# A nanobody interface on a cyanobacterial TIGR03792 protein

## The starting design

The starting design is a 115-residue nanobody modelled against a putative TIGR03792-family protein from *Xenococcus* sp. PCC 7305, possibly a single domain of it. Structures and outcomes here all come from computation, and no affinity has been measured. Numbering runs sequentially along each chain, without an antibody scheme.

Target: MGENKLKVLQTFLMIIEWLGFLVKPQLREKFLAEDQKIWTPILAESAGFLGKEIWLDPARDDRVFIIVRWRSREQWKAISPELLAEIDQKFALAMGTDNYQMLESTEYQSSKSIISS

Starting binder: EVQLVESGGGLVQTGDSLRLSCAASGSIFSLVTMAWFRQAPGKQRELVARVTSGGSTTYADFAKVRFTISRDTAKQTVYLQMSSLRPEDTAVYYCAVELKHSGYWGQGTQVTVSS

Folding the sequences together gives this model.
Amino acid sequence: MGENKLKVLQTFLMIIEWLGFLVKPQLREKFLAEDQKIWTPILAESAGFLGKEIWLDPARDDRVFIIVRWRSREQWKAISPELLAEIDQKFALAMGTDNYQMLESTEYQSSKSIISS
Amino acid sequence: EVQLVESGGGLVQTGDSLRLSCAASGSIFSLVTMAWFRQAPGKQRELVARVTSGGSTTYADFAKVRFTISRDTAKQTVYLQMSSLRPEDTAVYYCAVELKHSGYWGQGTQVTVSS
Repeated sequence: MGENKLKVLQTFLMIIEWLGFLVKPQLREKFLAEDQKIWTPILAESAGFLGKEIWLDPARDDRVFIIVRWRSREQWKAISPELLAEIDQKFALAMGTDNYQMLESTEYQSSKSIISS
Repeated sequence: EVQLVESGGGLVQTGDSLRLSCAASGSIFSLVTMAWFRQAPGKQRELVARVTSGGSTTYADFAKVRFTISRDTAKQTVYLQMSSLRPEDTAVYYCAVELKHSGYWGQGTQVTVSS
């Protein structure tokens, strides 16, 4: 075990999924809790799942950004579309569809990752 | 995996109309929200319009008057009718499934509006 002190460039380009949401401010904590309960376990079952971060904008209390790191686009896309739709319906029911909105869904390729352990 | 194929782009004049189509493969079309996004050179990708599985629509401010999104479930196709086109509408237009963590996007179709 053990990460190197600095970790440089993976052999294959990693995929970064970046999602932006508008969420009613009074329900932002609920959004985070439901996302962690409902979505994260499903994503984590994929062999391609490398990690997930939640970003909050300190200037805007109605924003949530979700960043997921995937080993490859192929492994990300191997998640069944039917499963995604099922989980999305469950999340929408838990939150109420009028209480949040996905504003952005963007994909990036990571060129390098330099990490200090 | 879902495949999305956009068509209908091209070079047009200011004031023209254009209809974009996005054909979807796969079984989830009737269950999901479909959306059009656009990206001009050097600009961030932005939402144009979306239509839910139940038929409800939402538009970006710039699109509310001039663009109409619609879907045909039998053909598994979503459309973007664009009218009164302006040079600032020049962009690559992308069809997408708006499903959290799906990342299903088309390859894009170029729309160029000359003055």

CDR3 makes most of the contacts. Its K100 and H101 reach into a largely hydrophobic pocket lined by the target's L19, F21, W39 and L43, while L99 and Y104 rest on the target's helical stretch from K77 to D88. CDR1 touches that stretch at P81 and E82. Each variant is compared with the current lead, initially this design, and swaps always refer to binder residues.

## CDR1 and CDR3 on the helical surface

The swap I28→P replaces a CDR1 side chain lying against the target's P81 and E82. Predicted binding stays about where it was, and the swap is not kept. The proline finds no stable partner, and binder S27 loses its hydrogen bond to target E82, while binder E1 gains a salt bridge to target R73. These peripheral contacts appear dispensable or easily offset.

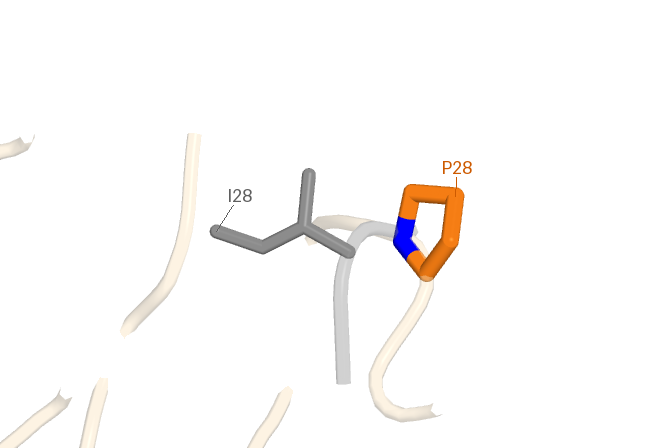
I28→P, with the old binder overlaid on the new pose and no target residue near enough to draw; close-ups show old side chains in gray, new ones in orange and target residues in blue. The close-ups each come from a single predicted structure, whose polar contacts are dashed; the text counts only contacts that most of the models share.

The next variant pairs L99→R with S102→D. The leucine sits on the target's L84, A85 and D88, and the serine only grazes E17, W76, K77 and L84. Once both swaps are made, the predicted interaction is undermined, and they are dropped. No reliable pose emerges. Charge may be poorly accommodated beside target L84, but neither swap can be blamed alone.

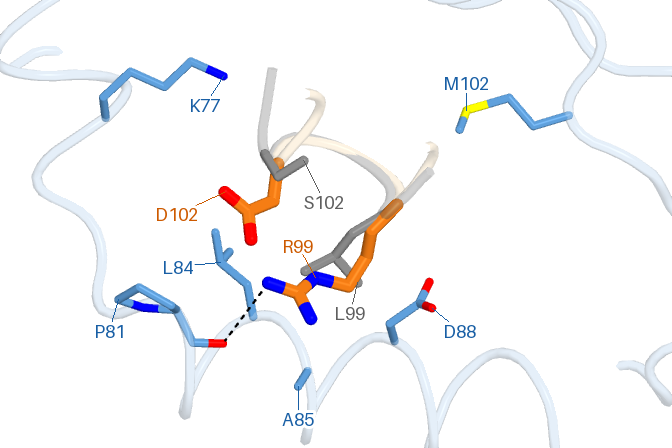
L99→R and S102→D with target K77, P81, L84, A85, D88 and M102.

## The pocket and its surroundings

G54→Q changes a CDR2 position with no consistent target contact. It comes with K100→F, which replaces a lysine that lies against the target's F21 and W39 and forms a salt bridge with D35. The pair is a probable improvement and becomes the current lead. The phenylalanine gives up the salt bridge but extends the packing to target F91, Y100 and M102, while the glutamine remains unengaged. A nonpolar side chain plausibly suits these aromatic walls better than a charged one, although the swaps are not tested separately.

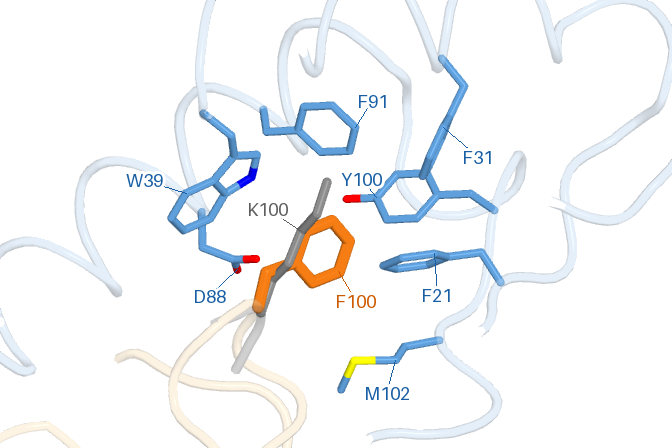
K100→F with target F21, F31, W39, D88, F91, Y100 and M102.

H101→Y and G103→K are tried together. The histidine contacts the target's L19, W39 and L43 and hydrogen-bonds to E17, and the glycine's backbone bonds to target K77. Following these swaps, predicted binding is enhanced, and both join the current lead. The tyrosine leaves target E17, reaches I66 and V68, and hydrogen-bonds to D35 and K52. The lysine keeps the backbone bond and adds one to the backbone of target S105. A ring with a polar tip seems well matched to a hydrophobic pocket containing charged groups, though the lysine may share the credit.

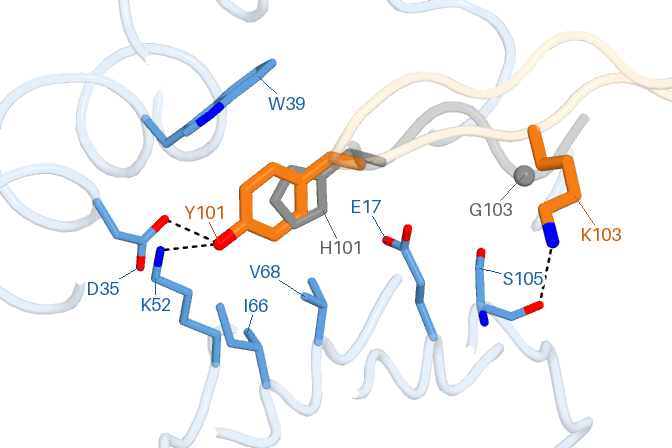
H101→Y and G103→K with target E17, D35, W39, K52, I66, V68 and S105.

F100→W enlarges a side chain now surrounded by the target's L19, F21, F31, W39, I66 and F91. Modelled binding gets much worse, so the phenylalanine stays. Tryptophan retains the aromatic neighbours but no longer reaches target L19 or I66. Its double ring is probably too bulky to seat well beside binder Y101.

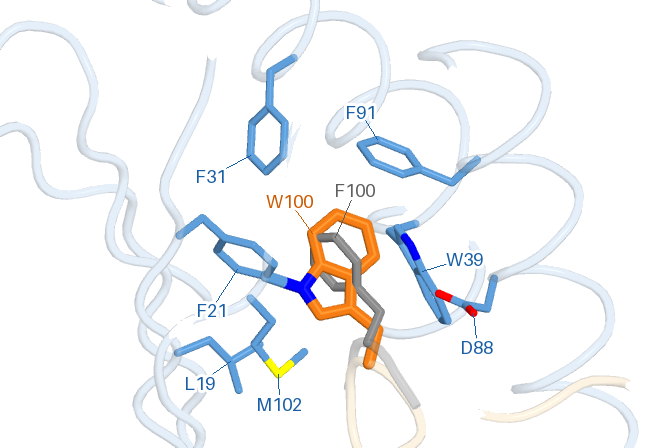
F100→W with target L19, F21, F31, W39, D88, F91 and M102.

R50→K alters a CDR2 residue that only brushes the target's M102 and L103. Once it is made, the predicted interaction weakens, and arginine is retained. The lysine still grazes target M102, and binder F100 loses touch with target L19. These small changes do not clearly explain the result.

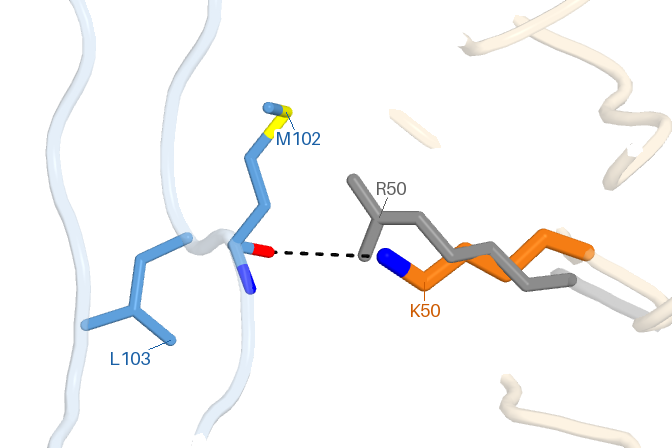
R50→K with target M102 and L103.

V32→L, at a position in faint contact with target A85, accompanies Y101→R, which replaces the tyrosine bonded to target D35 and K52. The pair is a probable severe impairment and is discarded. The complex cannot be modelled with confidence. Burying arginine among hydrophobic residues and beside target K52 is a plausible cause, but the leucine may contribute.

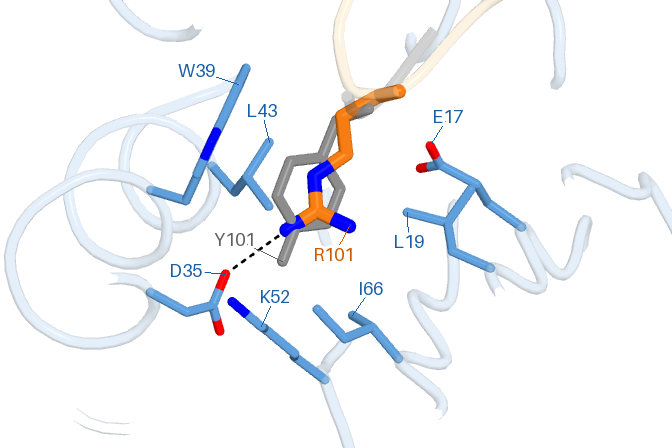
Y101→R with target E17, L19, D35, W39, L43, K52 and I66.

## The helical rim and the pocket beside it

L31→M changes a residue resting on the target's A85 and Q89, while Y104→G removes the ring lying on target P81. Following the two swaps, predicted binding is reduced, and neither is kept. Methionine stays on target A85 and makes a backbone hydrogen bond to Q89. Glycine makes no lasting contact, and binder V2 also leaves target P81. Uncovering that proline or loosening CDR3 could account for the loss, though the methionine's part is unresolved.

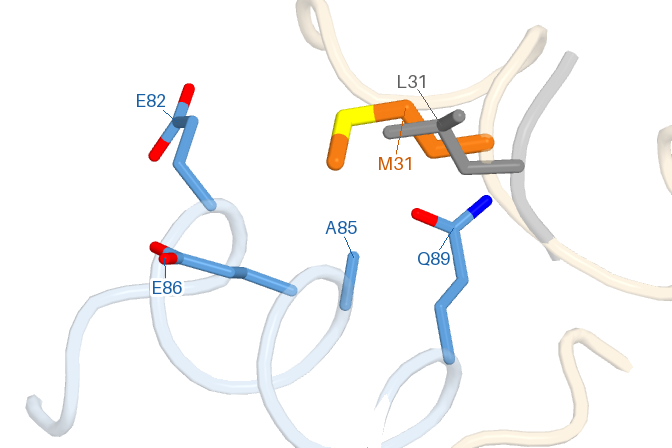
L31→M with target E82, A85, E86 and Q89.

Y101→F removes only the hydroxyl from the tyrosine that hydrogen-bonds to the target's D35 and K52. Predicted binding gets worse, and the current lead stands. The ring still packs against target L19, W39, L43, I66 and V68, but both side-chain hydrogen bonds disappear. This isolates the hydroxyl, whose likely role is to satisfy those charged groups within the pocket.

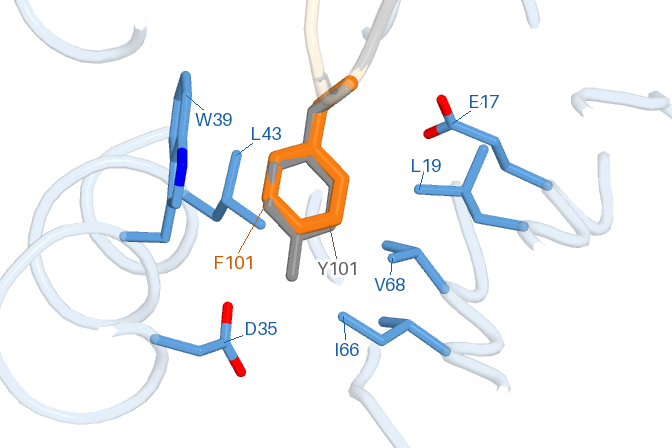
Y101→F with target E17, L19, D35, W39, L43, I66 and V68.

Y104→P replaces the tyrosine on target P81, with no other change. Once it is made, the modelled interaction is badly undermined, and the swap is rejected. The proline has no persistent target contact, and neighbouring binder K103 loses its backbone hydrogen bond to target K77. Proline's constrained backbone probably distorts this end of CDR3.

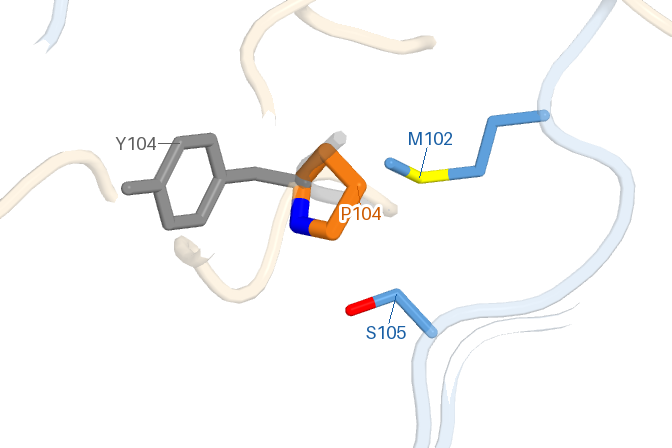
Y104→P with target M102 and S105, the old binder overlaid on the new pose.

F100→L and Y101→L exchange both pocket rings, one lying against the target's F21, W39 and F91 and the other reaching D35, K52, I66 and V68. The combination is a probable major impairment and is not carried forward. Binder L100 keeps those aromatic neighbours and gains a backbone bond to target D88. Binder L101 falls short of all four partners named for the tyrosine, and binder K103 loses its bonds to target K77 and S105. Position 101 is the likelier culprit, since losing just its hydroxyl was already costly.

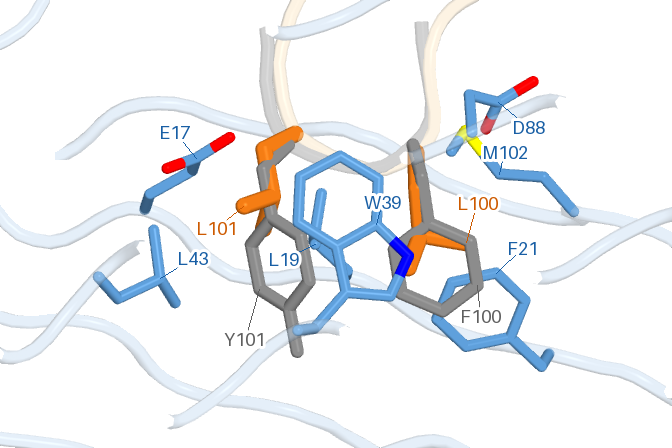
F100→L and Y101→L with target E17, L19, F21, W39, L43, D88 and M102.

L31→Y, at the contact with target A85 and Q89, is combined with Y104→P at the contact with target P81. Following these swaps, predicted binding is sharply reduced, and both are dropped. The new tyrosine engages only target Q89, and binder K103 again loses its backbone bond to target K77. The proline alone did comparable damage, so little can be inferred about the tyrosine.

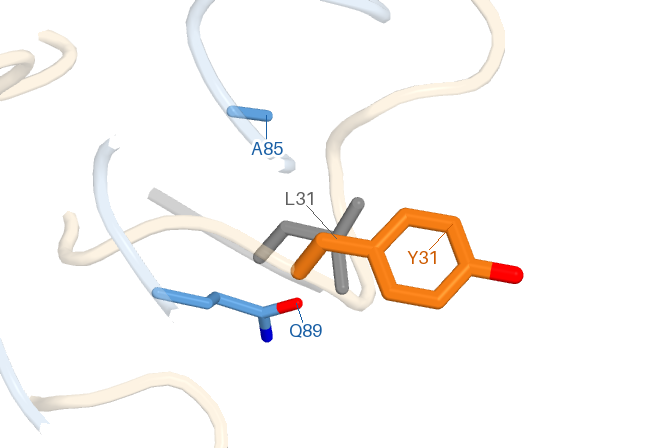
L31→Y with target A85 and Q89.

S102→A removes a side chain that now hydrogen-bonds to target K77, and Y104→R replaces the ring on target P81. Expected binding gets far worse, leaving the current lead in place. Alanine barely reaches the target, arginine lies against the like-charged target K77, and binder K103 loses its backbone bond there. Repulsion and lost hydrogen bonds may both contribute.

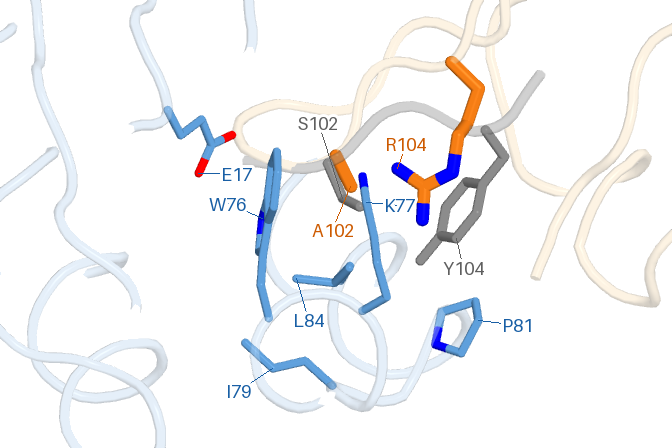
S102→A and Y104→R with target E17, W76, K77, I79, P81 and L84.

L99→Y, at the contact with target L84 and A85, comes with Y104→L beside target P81. Once both are made, the predicted interaction is roughly preserved, and the current lead is unchanged. The leucine makes no regular contact, but the new tyrosine covers target P81 as well as L84 and A85. One ring may be standing in for the other, and the backbone bond to target K77 survives.

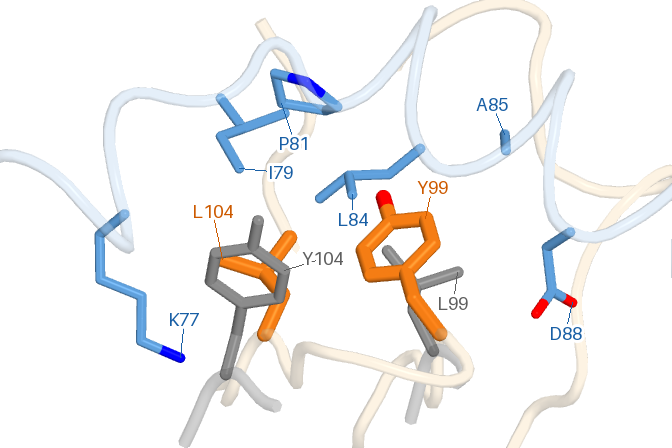
L99→Y and Y104→L with target K77, I79, P81, L84, A85 and D88.

## The pocket and the CDR2 edge

F100→L is now made alone, replacing the ring among the target's L19, F21, F31, W39, I66 and F91. It is a probable improvement and enters the current lead. Leucine packs on target F21, W39, F91 and Y100, with a backbone hydrogen bond to D88. Binder V32 also settles on target A85, and binder T52 bonds to target T97. The smaller side chain may let the nanobody seat better, although these gains also appeared with the double leucine swap. That variant's loss now points more firmly to Y101→L.

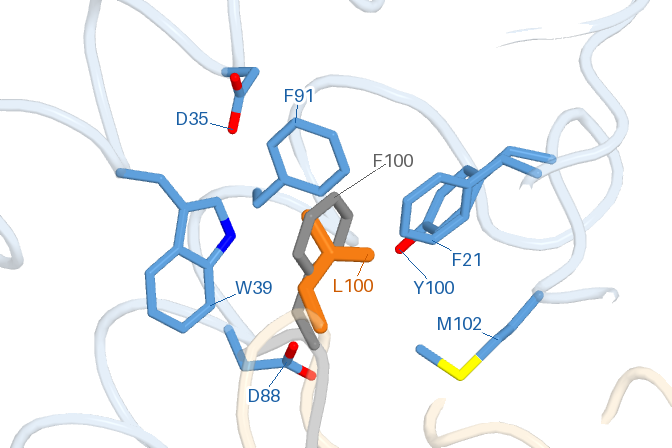
F100→L with target F21, D35, W39, D88, F91, Y100 and M102.

Q54→R replaces a glutamine that, in this lead, hydrogen-bonds to target T97 and the backbone of A92. It is paired with Y101→F, which removes the hydroxyl serving target D35 and K52. Following both, modelled binding is greatly reduced, and neither is kept. The arginine finds no stable partner, binder T52 leaves target T97, and the hydroxyl's bonds vanish. The drop exceeds that for Y101→F on the previous lead, suggesting that the CDR2 contacts matter too.

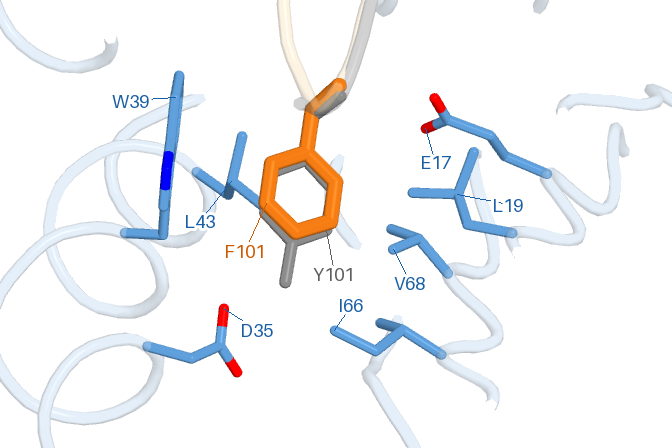
Y101→F with target E17, L19, D35, W39, L43, I66 and V68.

L31→Y, on target A85 and Q89, is next combined with S56→R, which replaces a serine hydrogen-bonded to target D98. Predicted binding gets worse, and the pair is set aside. Arginine forms a salt bridge with target D98, but the tyrosine gives up target A85, and binder L100 loses target Y100. An added charge pair apparently fails to offset the lost packing, though either swap could be responsible.

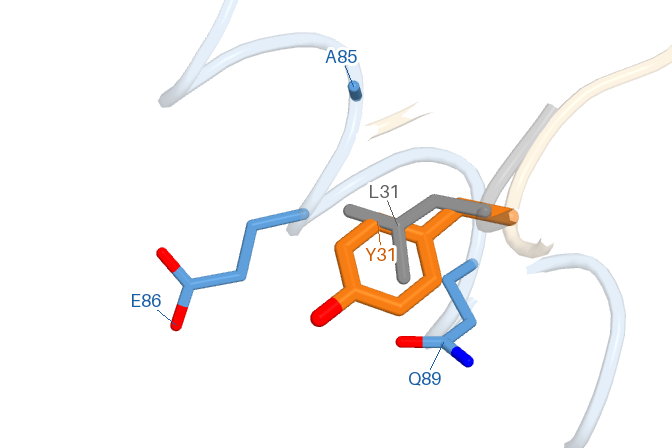
L31→Y with target A85, E86 and Q89.

L99→I changes the residue on target L84, A85 and D88, while Y101→Q replaces the tyrosine spanning the pocket from target W39 to K52. Once both are made, the predicted interaction is severely undermined, and they are discarded. No dependable pose is obtained. Glutamine can hydrogen-bond but lacks the ring's hydrophobic surface, a likely cause, although the isoleucine is not tested alone.

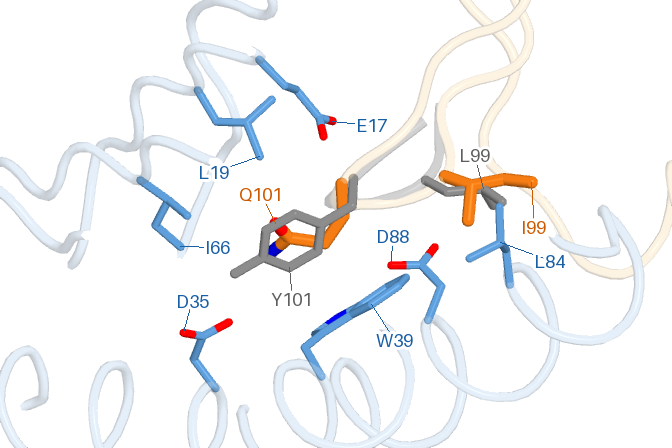
L99→I and Y101→Q with target E17, L19, D35, W39, I66, L84 and D88.

## What the target wants from a binder

The best design overall carries G54→Q, K100→L (by way of phenylalanine), H101→Y and G103→K. It is predicted to bind far better than the starting design, with a confidently modelled interface.

Final binder: EVQLVESGGGLVQTGDSLRLSCAASGSIFSLVTMAWFRQAPGKQRELVARVTSQGSTTYADFAKVRFTISRDTAKQTVYLQMSSLRPEDTAVYYCAVELLYSKYWGQGTQVTVSS

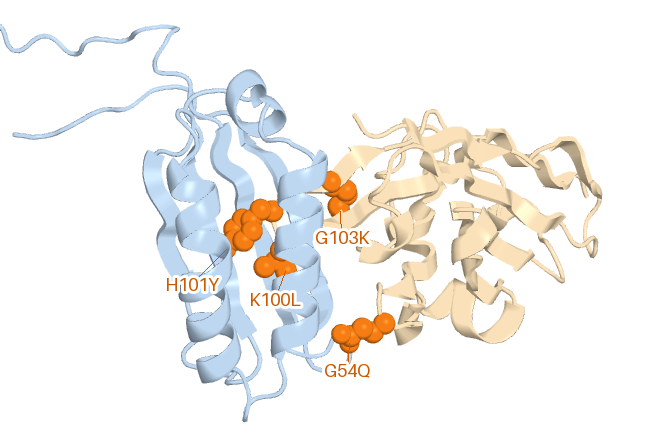
The final complex, with the target pale blue, the binder pale orange and side chains that differ from the start shown as orange spheres.

The predictions favor an interface anchored by binder positions 100 and 101. Position 101 does best with tyrosine, whose ring packs against the target's L19, W39, L43, I66 and V68 while its hydroxyl bonds to D35 and K52. Every variant that replaces it fares worse. Position 100 prefers a moderately sized hydrophobic side chain against target F21, W39 and F91, with leucine ahead of phenylalanine and tryptophan far behind.

Around this core, the predictions favor an uncharged, largely hydrophobic residue at binder position 99, leucine at 31 over target A85, and a ring covering target P81. They also favor keeping the hydrogen bonds from binder S102 and the K103 backbone to target K77. In CDR2, they support retaining R50 and the neutral polar T52, Q54 and S56, which meet target T97 and D98, although the evidence for these three comes from contacts and paired swaps.

The clearest things to avoid are excess bulk at binder position 100, loss of the tyrosine at 101 and proline at 104. Variants adding charge at 99, 102 or 104 are also disfavored, though each such swap was tested only alongside another.